A lone lysine stood out among the alanines and glycines lining the binding site of the target, a bacterial SnoaL-like domain-containing protein. The starting design, a 68-residue minibinder, approached this lysine with two helices.

Target sequence: MTGTPETPDPTRAAARQVFLDHLDLLTSGRAAEWTELFTEDGVLEFPYAPPGYPTRLQGRGELFAHVAAFPKAFRLEMKDVRIHETVDPTLVIAELRSEGIALGTGRPYNQSYISVVETVDGKISRYVDYWNPLVAMDSLGGSADDMIMAFGAG

Starting binder sequence: SPPKTYKDYAKETNKRLIPYFIYNIDKLIDDAKDKGGLGSMSKEELKEFLDRIIMLLKLIIEALEEMQ

In silico complex, binder last:
């Protein structure tokens, strides 16, 4: 192999890094820094959210309000992160797990995720967050109303 | 009017979370009563119960402080 070594695509590297930074900032409770990883009009979606729970948050205000609740609701460690390479360097698709505790109930919260993350200039423009709503409801008290009390939109 | 700040959003979030934490304290107390009260608990069970109450109280206090 005598050709020029393949340089990592900086767009792909930035998209990968912003996704990884998101996991770190989320679990460490750094809500403002987490929110700033998104574009100003960035979107977070929850396609499997139960009835009455928000399925879409847009803009840094709504994003901040959501993530501000997270460290008071959960103490989690992210595990087994597998990022799948796609033909679009701005698109991150990942599988991951978390293990931990719902702080309000003391119940375990062990969740599996698929994340589909679109990025622009190294910031998240749209994050589609797939998770098991039955696991979330059980951990937070057993119902969608319990989830809404903890994470409901204002 | 000026746009909301992150502090304004945090205030709204904490206002919602306080009743949730209080509800969970009430549920812990009810569960203890259903099991025969605090006097029927082992030393380990009582410590776990108290640790949970203390943690929830700290979360409530933190939320109240963030609303000021």
């Amino acid at each position: 192999m005598t050709g020029t070594p393949e340089t990592p695509d900086p767009t792909r590297a930035a998209a990968r890094q912003v996704f990884l930074d998101h996991l770190d900032l989320l679990t460490s409770g750094r809500a403002a820094e987490w929110t700033e990883l998104f574009t100003e009009d960035g979107v977070l979606e929850f396609p499997y959210a139960p009835p009455g729970y928000p399925t879409r948050l847009q803009g840094r205000g709504e994003l901040f309000a959501h993530v501000a609740a997270f460290p008071k609701a959960f103490r989690l460690e992210m595990k087994d992160v597998r990022i799948h390479e796609t033909v679009d360097p701005t698109l991150v698709i990942a599988e991951l797990r978390s293990e931990g505790i719902a702080l309000g109930t003391g119940r375990p919260y062990n969740q599996s995720y698929i994340s589909v993350v679109e990025t622009v200039d190294g910031k998240i423009s749209r994050y589609v967050d797939y998770w098991n709503p039955l696991v979330a409801m059980d951990s937070l008290g057993g119902s969608a109303d319990d989830m809404i009390m903890a994470f409901g939109a204002g | 009017s000026p746009p909301k700040t992150y502090k304004d959003y945090a205030k709204e979030t904490n206002k919602r979370l306080i009743p949730y934490f209080i509800y969970n304290i009430d549920k812990l107390i009810d569960d203890a009563k259903d099991k025969g009260g605090l006097g029927s608990m082992s030393k380990e069970e009582l410590k776990e119960f108290l640790d949970r109450i203390i943690m929830l109280l700290k979360l409530i206090i933190e939320a109240l402080e963030e609303m000021q």

Binder helix 1 ran from Tyr6, beside target Glu36 and Phe64, to Tyr20 and Asn24, near target Met149 and Gly104. Helix 2 met the target's Leu103–Gly106 loop, and its Glu66 formed a salt bridge with that target lysine, Lys72. All structures and binding effects described here came from computation rather than measurement. Each variant introduced mutations into the best design so far and was compared with it.

## Variant 1: Arg52Lys + Glu66Gln

Arg52Lys + Glu66Gln, in helix 2, reduced predicted binding. Arginine had hydrogen-bonded to the backbone of target Gly104 and rested against Gly106, whereas the shorter lysine only grazed target Thr105. Glutamine turned the salt bridge with target Lys72 into a hydrogen bond. Either loss could have been responsible.

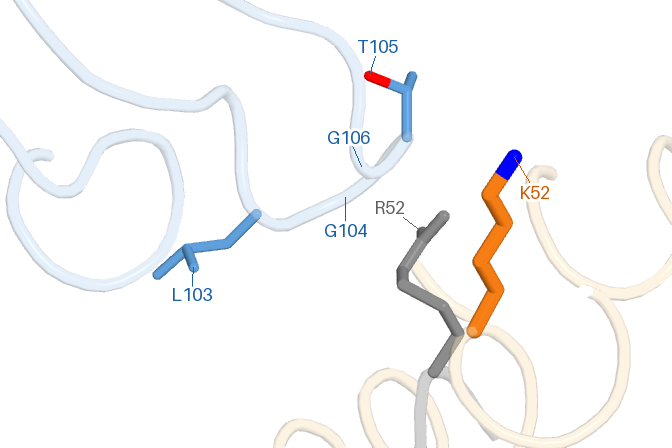
Arg52Lys beside target Leu103 to Gly106, with the old side chain gray, the new one orange and target residues blue. The close-ups each come from a single predicted structure, whose polar contacts are dashed; the description keeps to bonds found in a majority of the models.

## Variant 2: Asn14Asp

Asn14Asp, in helix 1, was expected to hurt binding. Asparagine had scarcely reached target Lys72, and aspartate formed a salt bridge with it. However, binder Arg16 and Tyr20 lost their hydrogen bonds to the target backbone, which may have outweighed the new charge pairing.

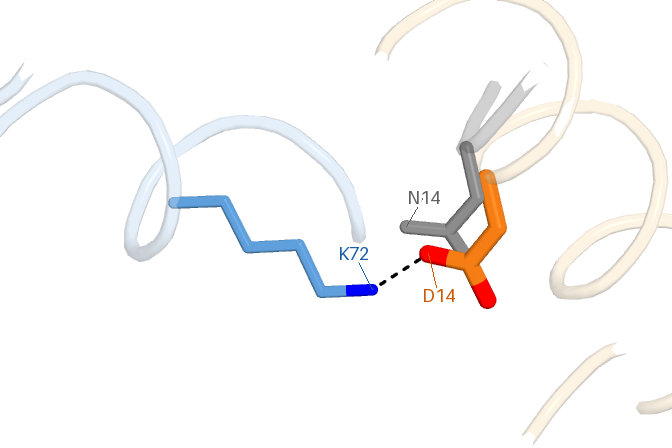
Asn14Asp shown with target Lys72.

## Variant 3: Thr13Leu + Asn24Lys

The helix 1 pair Thr13Leu + Asn24Lys was predicted to be highly damaging. Leucine stayed against target Ala68 and Ala69 but lacked threonine's hydrogen bond to the Ala65 backbone. Lysine exchanged contact with target Gly104 for a backbone hydrogen bond to Leu140 and a salt bridge with Asp146. Losing the threonine hydroxyl was a plausible cause, although neither mutation was tested alone.

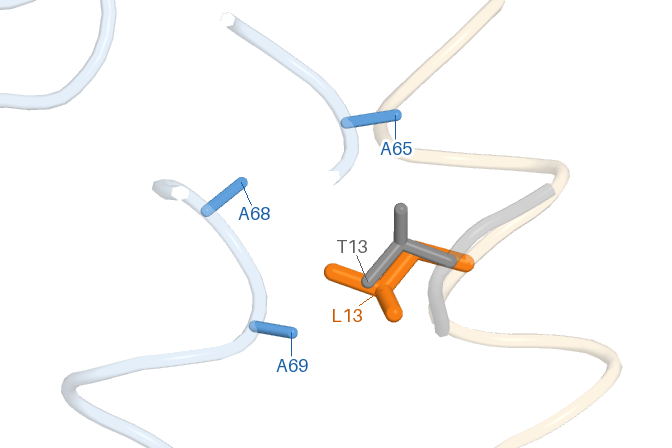
Thr13Leu beside target Ala65, Ala68 and Ala69.

## Variant 4: Tyr9Lys + Ala63Arg

Predicted binding was reduced by Tyr9Lys + Ala63Arg. In helix 1, lysine retained tyrosine's contacts with target Gly61 and Phe64 but not Ala65. In helix 2, arginine brought positive charge close to target Lys72, which alanine had only brushed. Lost aromatic packing and charge repulsion may both have contributed.

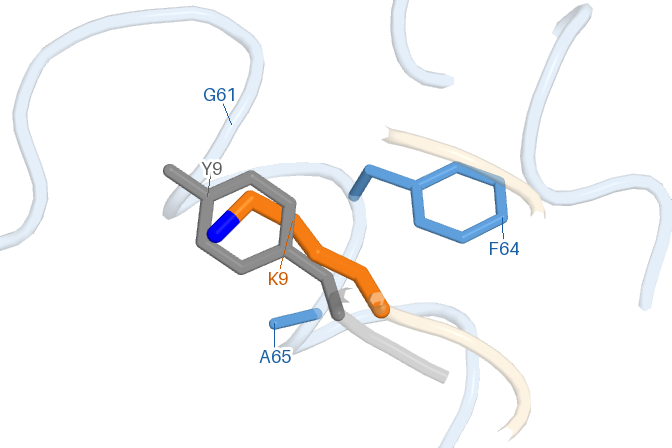
Tyr9Lys with target Gly61, Phe64 and Ala65.

## Variant 5: Glu62Met

Glu62Met, in helix 2, was predicted to be tolerated, but brought no clear gain and was not kept. Methionine lay against target Lys72 as glutamate had, suggesting that this contact did not depend on a negative charge.

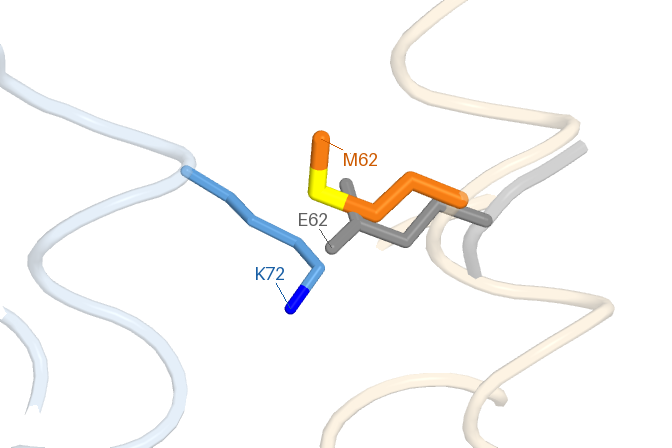
Glu62Met next to target Lys72.

## Variant 6: Thr13Phe

Thr13Phe greatly reduced predicted binding. Threonine had fitted against target Ala68 and Ala69 while hydrogen-bonding to the Ala65 backbone. The mutant could not be placed reliably, so its contacts were unknown. Together with the leucine variant, this suggested that a small polar side chain suited such a close approach to the target helix.

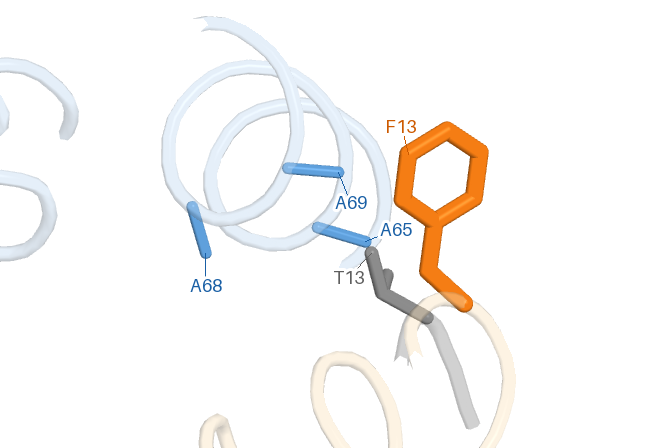
Thr13Phe shown with target Ala65, Ala68 and Ala69.

## Variant 7: Arg16Ile

Arg16Ile, in helix 1, was expected to hurt binding severely. Arginine had lain along target Gly152 and Ala153 and hydrogen-bonded to the Gly152 backbone. Isoleucine made only glancing contact with target Phe151 and Gly152, so arginine's reach and hydrogen-bond donors probably mattered here.

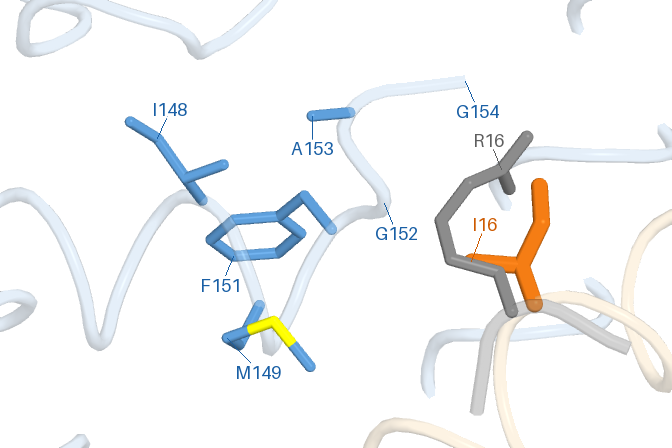
Arg16Ile near target Met149, Phe151, Gly152 and Ala153.

## Variant 8: Tyr6Phe

Tyr6Phe, early in helix 1, was predicted to be very damaging. Tyrosine had nestled against target Ala32, Thr35 and Phe64 and hydrogen-bonded to Glu36. Phenylalanine lacks only the hydroxyl, which pointed to that bond as important, although no dependable bound arrangement emerged to show what had changed.

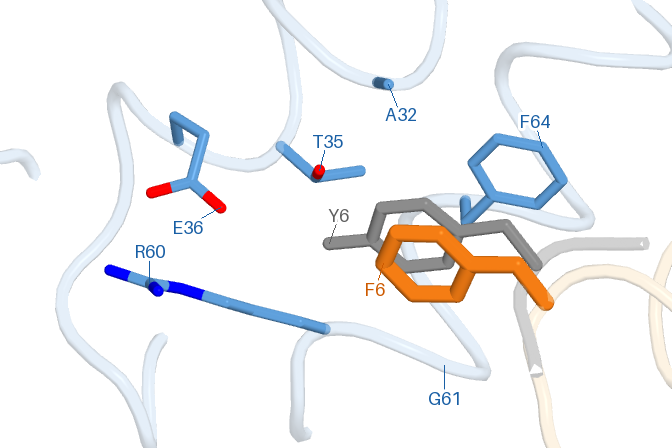
Tyr6Phe among target Ala32, Thr35, Glu36 and Phe64.

## Variant 9: Tyr6Asp

With Tyr6Asp, predicted binding was reduced. Aspartate still touched target Phe64 but gave up Ala32, Thr35 and the hydrogen bond to Glu36. A short acidic side chain seemed poorly suited to a pocket that already held a glutamate. The contacts did not explain why it fared less badly than phenylalanine.

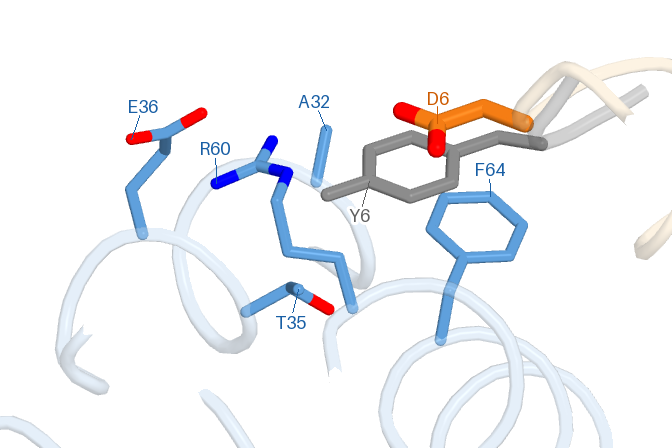
Tyr6Asp with target Ala32, Thr35, Glu36 and Phe64.

## Variant 10: Asn24Gln

Asn24Gln was predicted to be advantageous and became the best design so far. Asparagine had rested on target Gly104. Glutamine, longer by a methylene, hydrogen-bonded to target Asp146 and the Leu140 backbone, so added reach may have helped. Elsewhere, binder Asn14 gained a hydrogen bond to target Lys72, while binder Arg52 lost its bond to target Gly104.

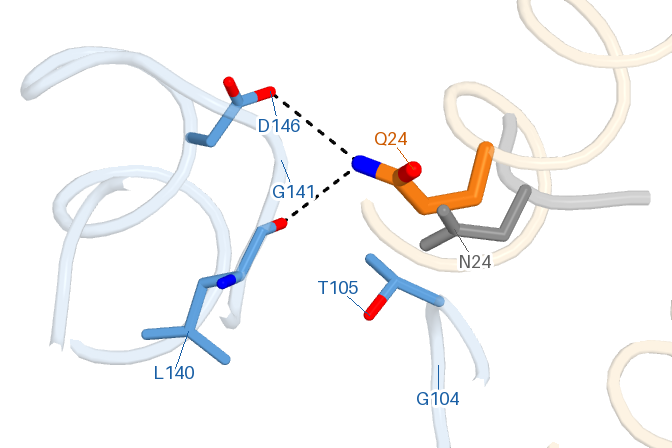
Asn24Gln amid target Gly104, Thr105, Leu140 and Asp146.

## Variant 11: Asn14Asp

Asn14Asp, now made in the Gln24 binder, sharply reduced predicted binding. The hydrogen bond to target Lys72 became a salt bridge, but binder Thr13, Arg16 and Leu17 lost packing against target Ala68, Gly152 and Ala150, respectively. In both backgrounds, aspartate appeared to gain its charge pair at the expense of neighboring helix 1 contacts.

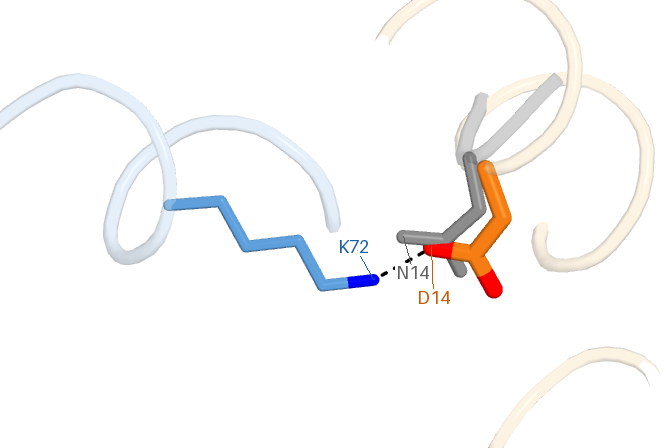
Asn14Asp beside target Lys72.

## Variant 12: Leu56Asn

Leu56Asn, in helix 2, improved predicted binding and was carried forward with Asn24Gln. Asparagine preserved leucine's contact with target Gly104 and added a hydrogen bond to its backbone, while binder Met55 settled against target Leu103. Glycine leaves its backbone accessible, which probably favored a polar partner.

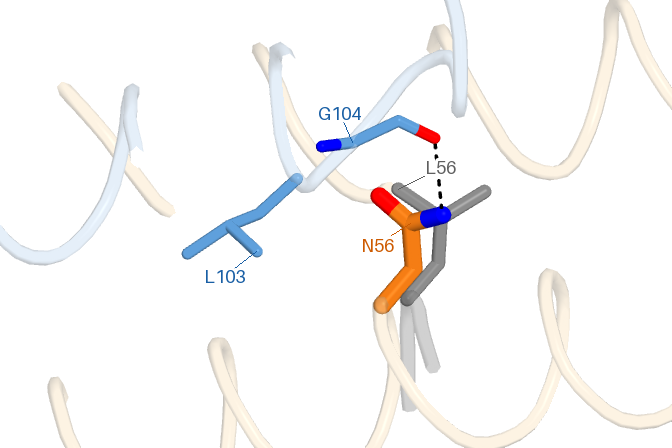
Leu56Asn with target Leu103 and Gly104.

## Variant 13: Tyr6Val + Glu66Ser

Tyr6Val + Glu66Ser was expected to hurt binding badly. The mutations removed the tyrosine that bonded to target Glu36 and the glutamate that paired with target Lys72. Both replacements were probably too short for those roles, but the modelled complex was too uncertain for contacts to be assigned.

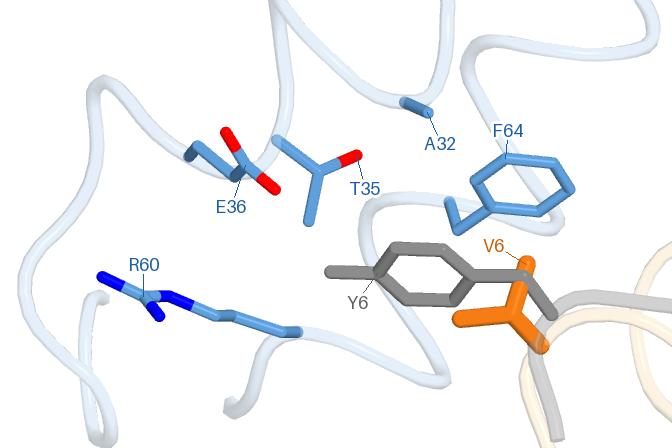
Tyr6Val shown with target Ala32, Thr35, Glu36, Arg60 and Phe64.

## Variant 14: Tyr6Trp + Leu59Phe

Tyr6Trp + Leu59Phe was predicted to be strongly damaging. Tryptophan retained tyrosine's partners, including the hydrogen bond to target Glu36. In helix 2, phenylalanine kept leucine's contact with target Lys72 but lost Leu103. Binder Thr13 also lost its bond to the target Ala65 backbone, suggesting that one or both larger rings disturbed the fit.

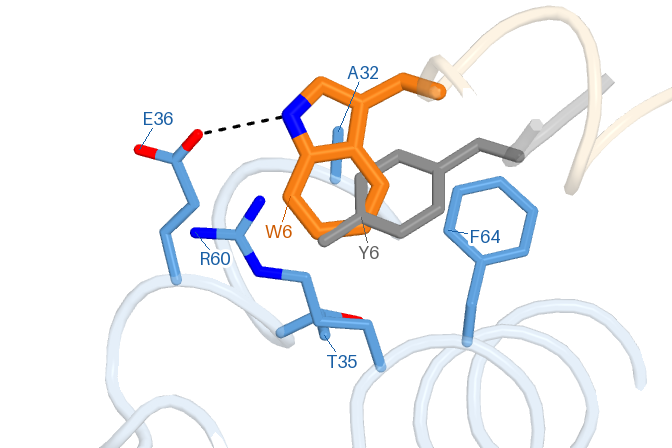
Tyr6Trp among target Ala32, Thr35, Glu36, Arg60 and Phe64.

## Variant 15: Tyr9Leu + Tyr20Asp

Predicted binding was reduced with Tyr9Leu + Tyr20Asp. Leucine, like lysine earlier, lost contact with target Ala65. Binder Tyr20 had spanned target Asp146, Met149 and Ala150 and hydrogen-bonded to the Leu140 backbone, whereas aspartate touched only Met149. Thinner packing at either position could have accounted for the result.

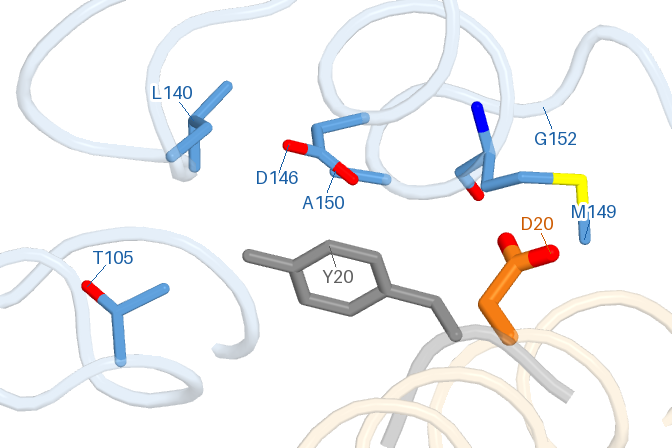
Tyr20Asp near target Leu140, Asp146, Met149 and Ala150.

## Variant 16: Glu65Lys

Glu65Lys, in helix 2, left predicted binding essentially unchanged and was not retained. Neither side chain made lasting contact with the target, which probably explained why reversing the charge mattered so little.

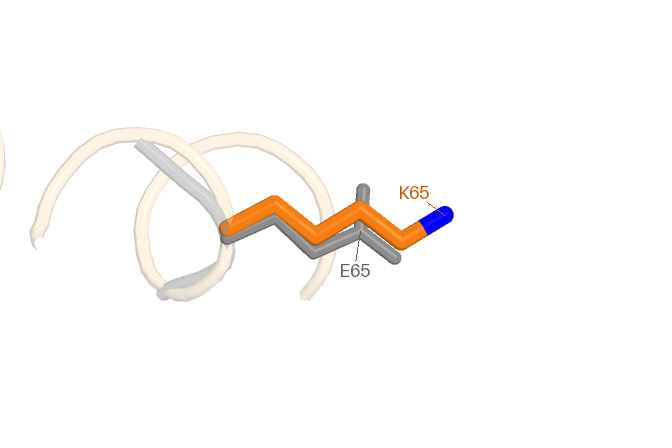
Glu65Lys, with no target residue near enough to be drawn.

## Variant 17: Tyr23His + Gln24Leu

Tyr23His + Gln24Leu, in helix 1, was expected to help binding, and both mutations joined Leu56Asn in the best design so far. Histidine kept tyrosine's contact with target Met149 and added a hydrogen bond to Asp146. By this stage binder Gln24 lay against target Gly104 and Thr105 without its earlier hydrogen bonds, a packing role that leucine also filled. The gain could have come from either mutation or both.

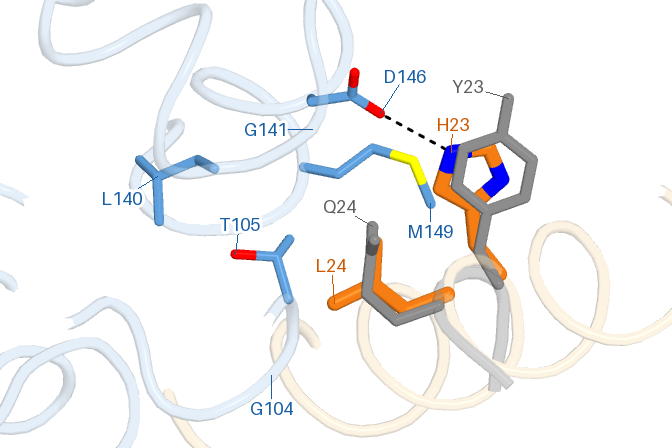
Tyr23His and Gln24Leu with target Gly104, Thr105, Asp146 and Met149.

## Variant 18: Glu62Gln

Glu62Gln was predicted to be tolerated, with no clear benefit, and was not adopted. Glutamine took over glutamate's packing against target Lys72. As with methionine, the charge at this binder position appeared dispensable.

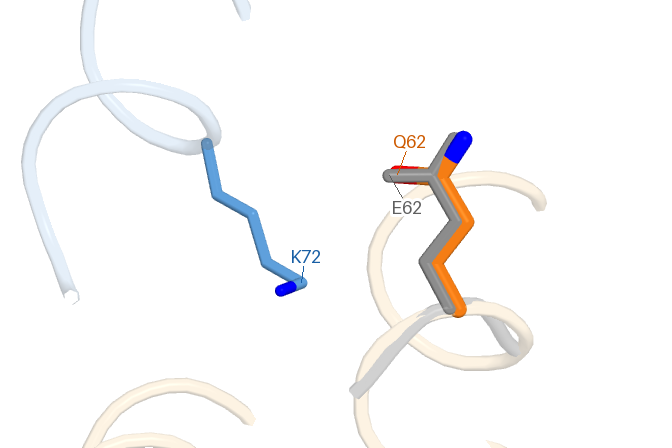
Glu62Gln alongside target Lys72.

## Variant 19: Tyr6Glu + Leu59Ser

Tyr6Glu + Leu59Ser reduced predicted binding by a large margin. Of tyrosine's target partners, glutamate kept only Phe64, and serine lost leucine's contacts with target Lys72 and Leu103. Binder Asn14 and Phe21 also disengaged from that lysine, consistent with a wider loosening of the interface.

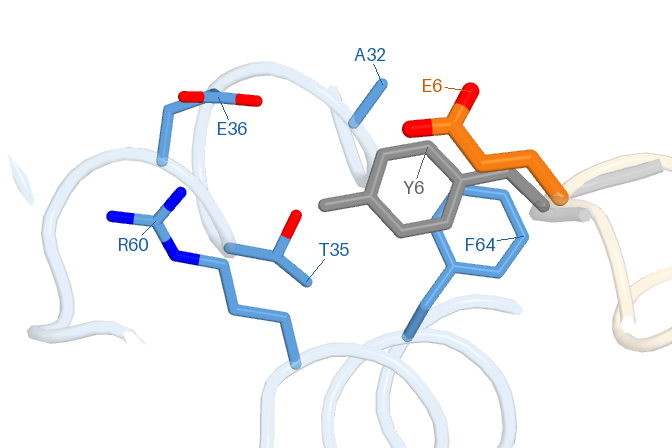
Tyr6Glu with target Ala32, Thr35, Glu36, Arg60 and Phe64.

## Final design

The best design overall was variant 17, which carried Tyr23His + Asn24Leu + Leu56Asn relative to the start. Its predicted binding was greatly improved over that of the starting design, and its interface was modelled with confidence.

Final binder sequence: SPPKTYKDYAKETNKRLIPYFIHLIDKLIDDAKDKGGLGSMSKEELKEFLDRIIMNLKLIIEALEEMQ

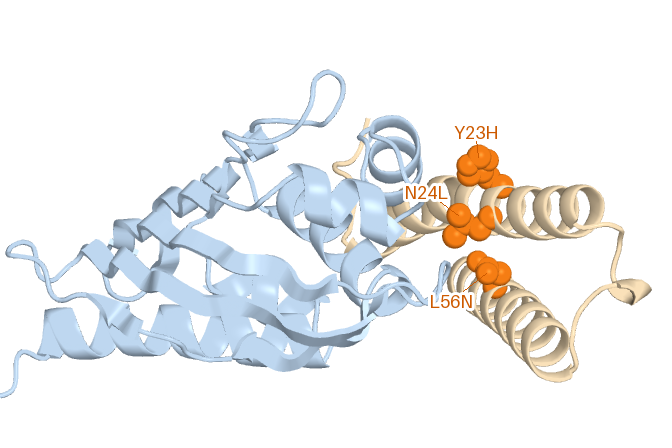
The final complex, with the target pale blue, the binder pale orange and side chains that differ from the start as orange spheres.

## What the target favored

The predictions favored an interface carried largely by binder helix 1, through side chains that combined packing with a hydrogen bond. Tyrosine suited binder position 6, reaching target Glu36 and Phe64, and every variant that replaced it fared worse. Small, polar threonine suited position 13, against the target Ala65 backbone, and long arginine suited position 16, at target Gly152. Binder Tyr9 and Tyr20 also appeared useful, although they were changed only in paired mutations.

The predicted gains lay around target Gly104 and Asp146. Asparagine was preferred at binder position 56, where it bonded to the loop backbone, as was a hydrogen-bonding histidine at 23 combined with a nonpolar leucine at 24. Around target Lys72, the predictions favored neutral asparagine at binder position 14 and, on the weaker evidence of paired mutations, leucine at 59 and glutamate at 66. Binder positions 62 and 65 accepted the changes tried.

The predictions argued against bulky nonpolar residues at binder position 13, shortening the side chain at 16, losing the tyrosine at 6 and, tentatively, placing positive charge beside target Lys72. They also disfavored a new salt bridge when it came at the cost of existing packing or backbone hydrogen bonds.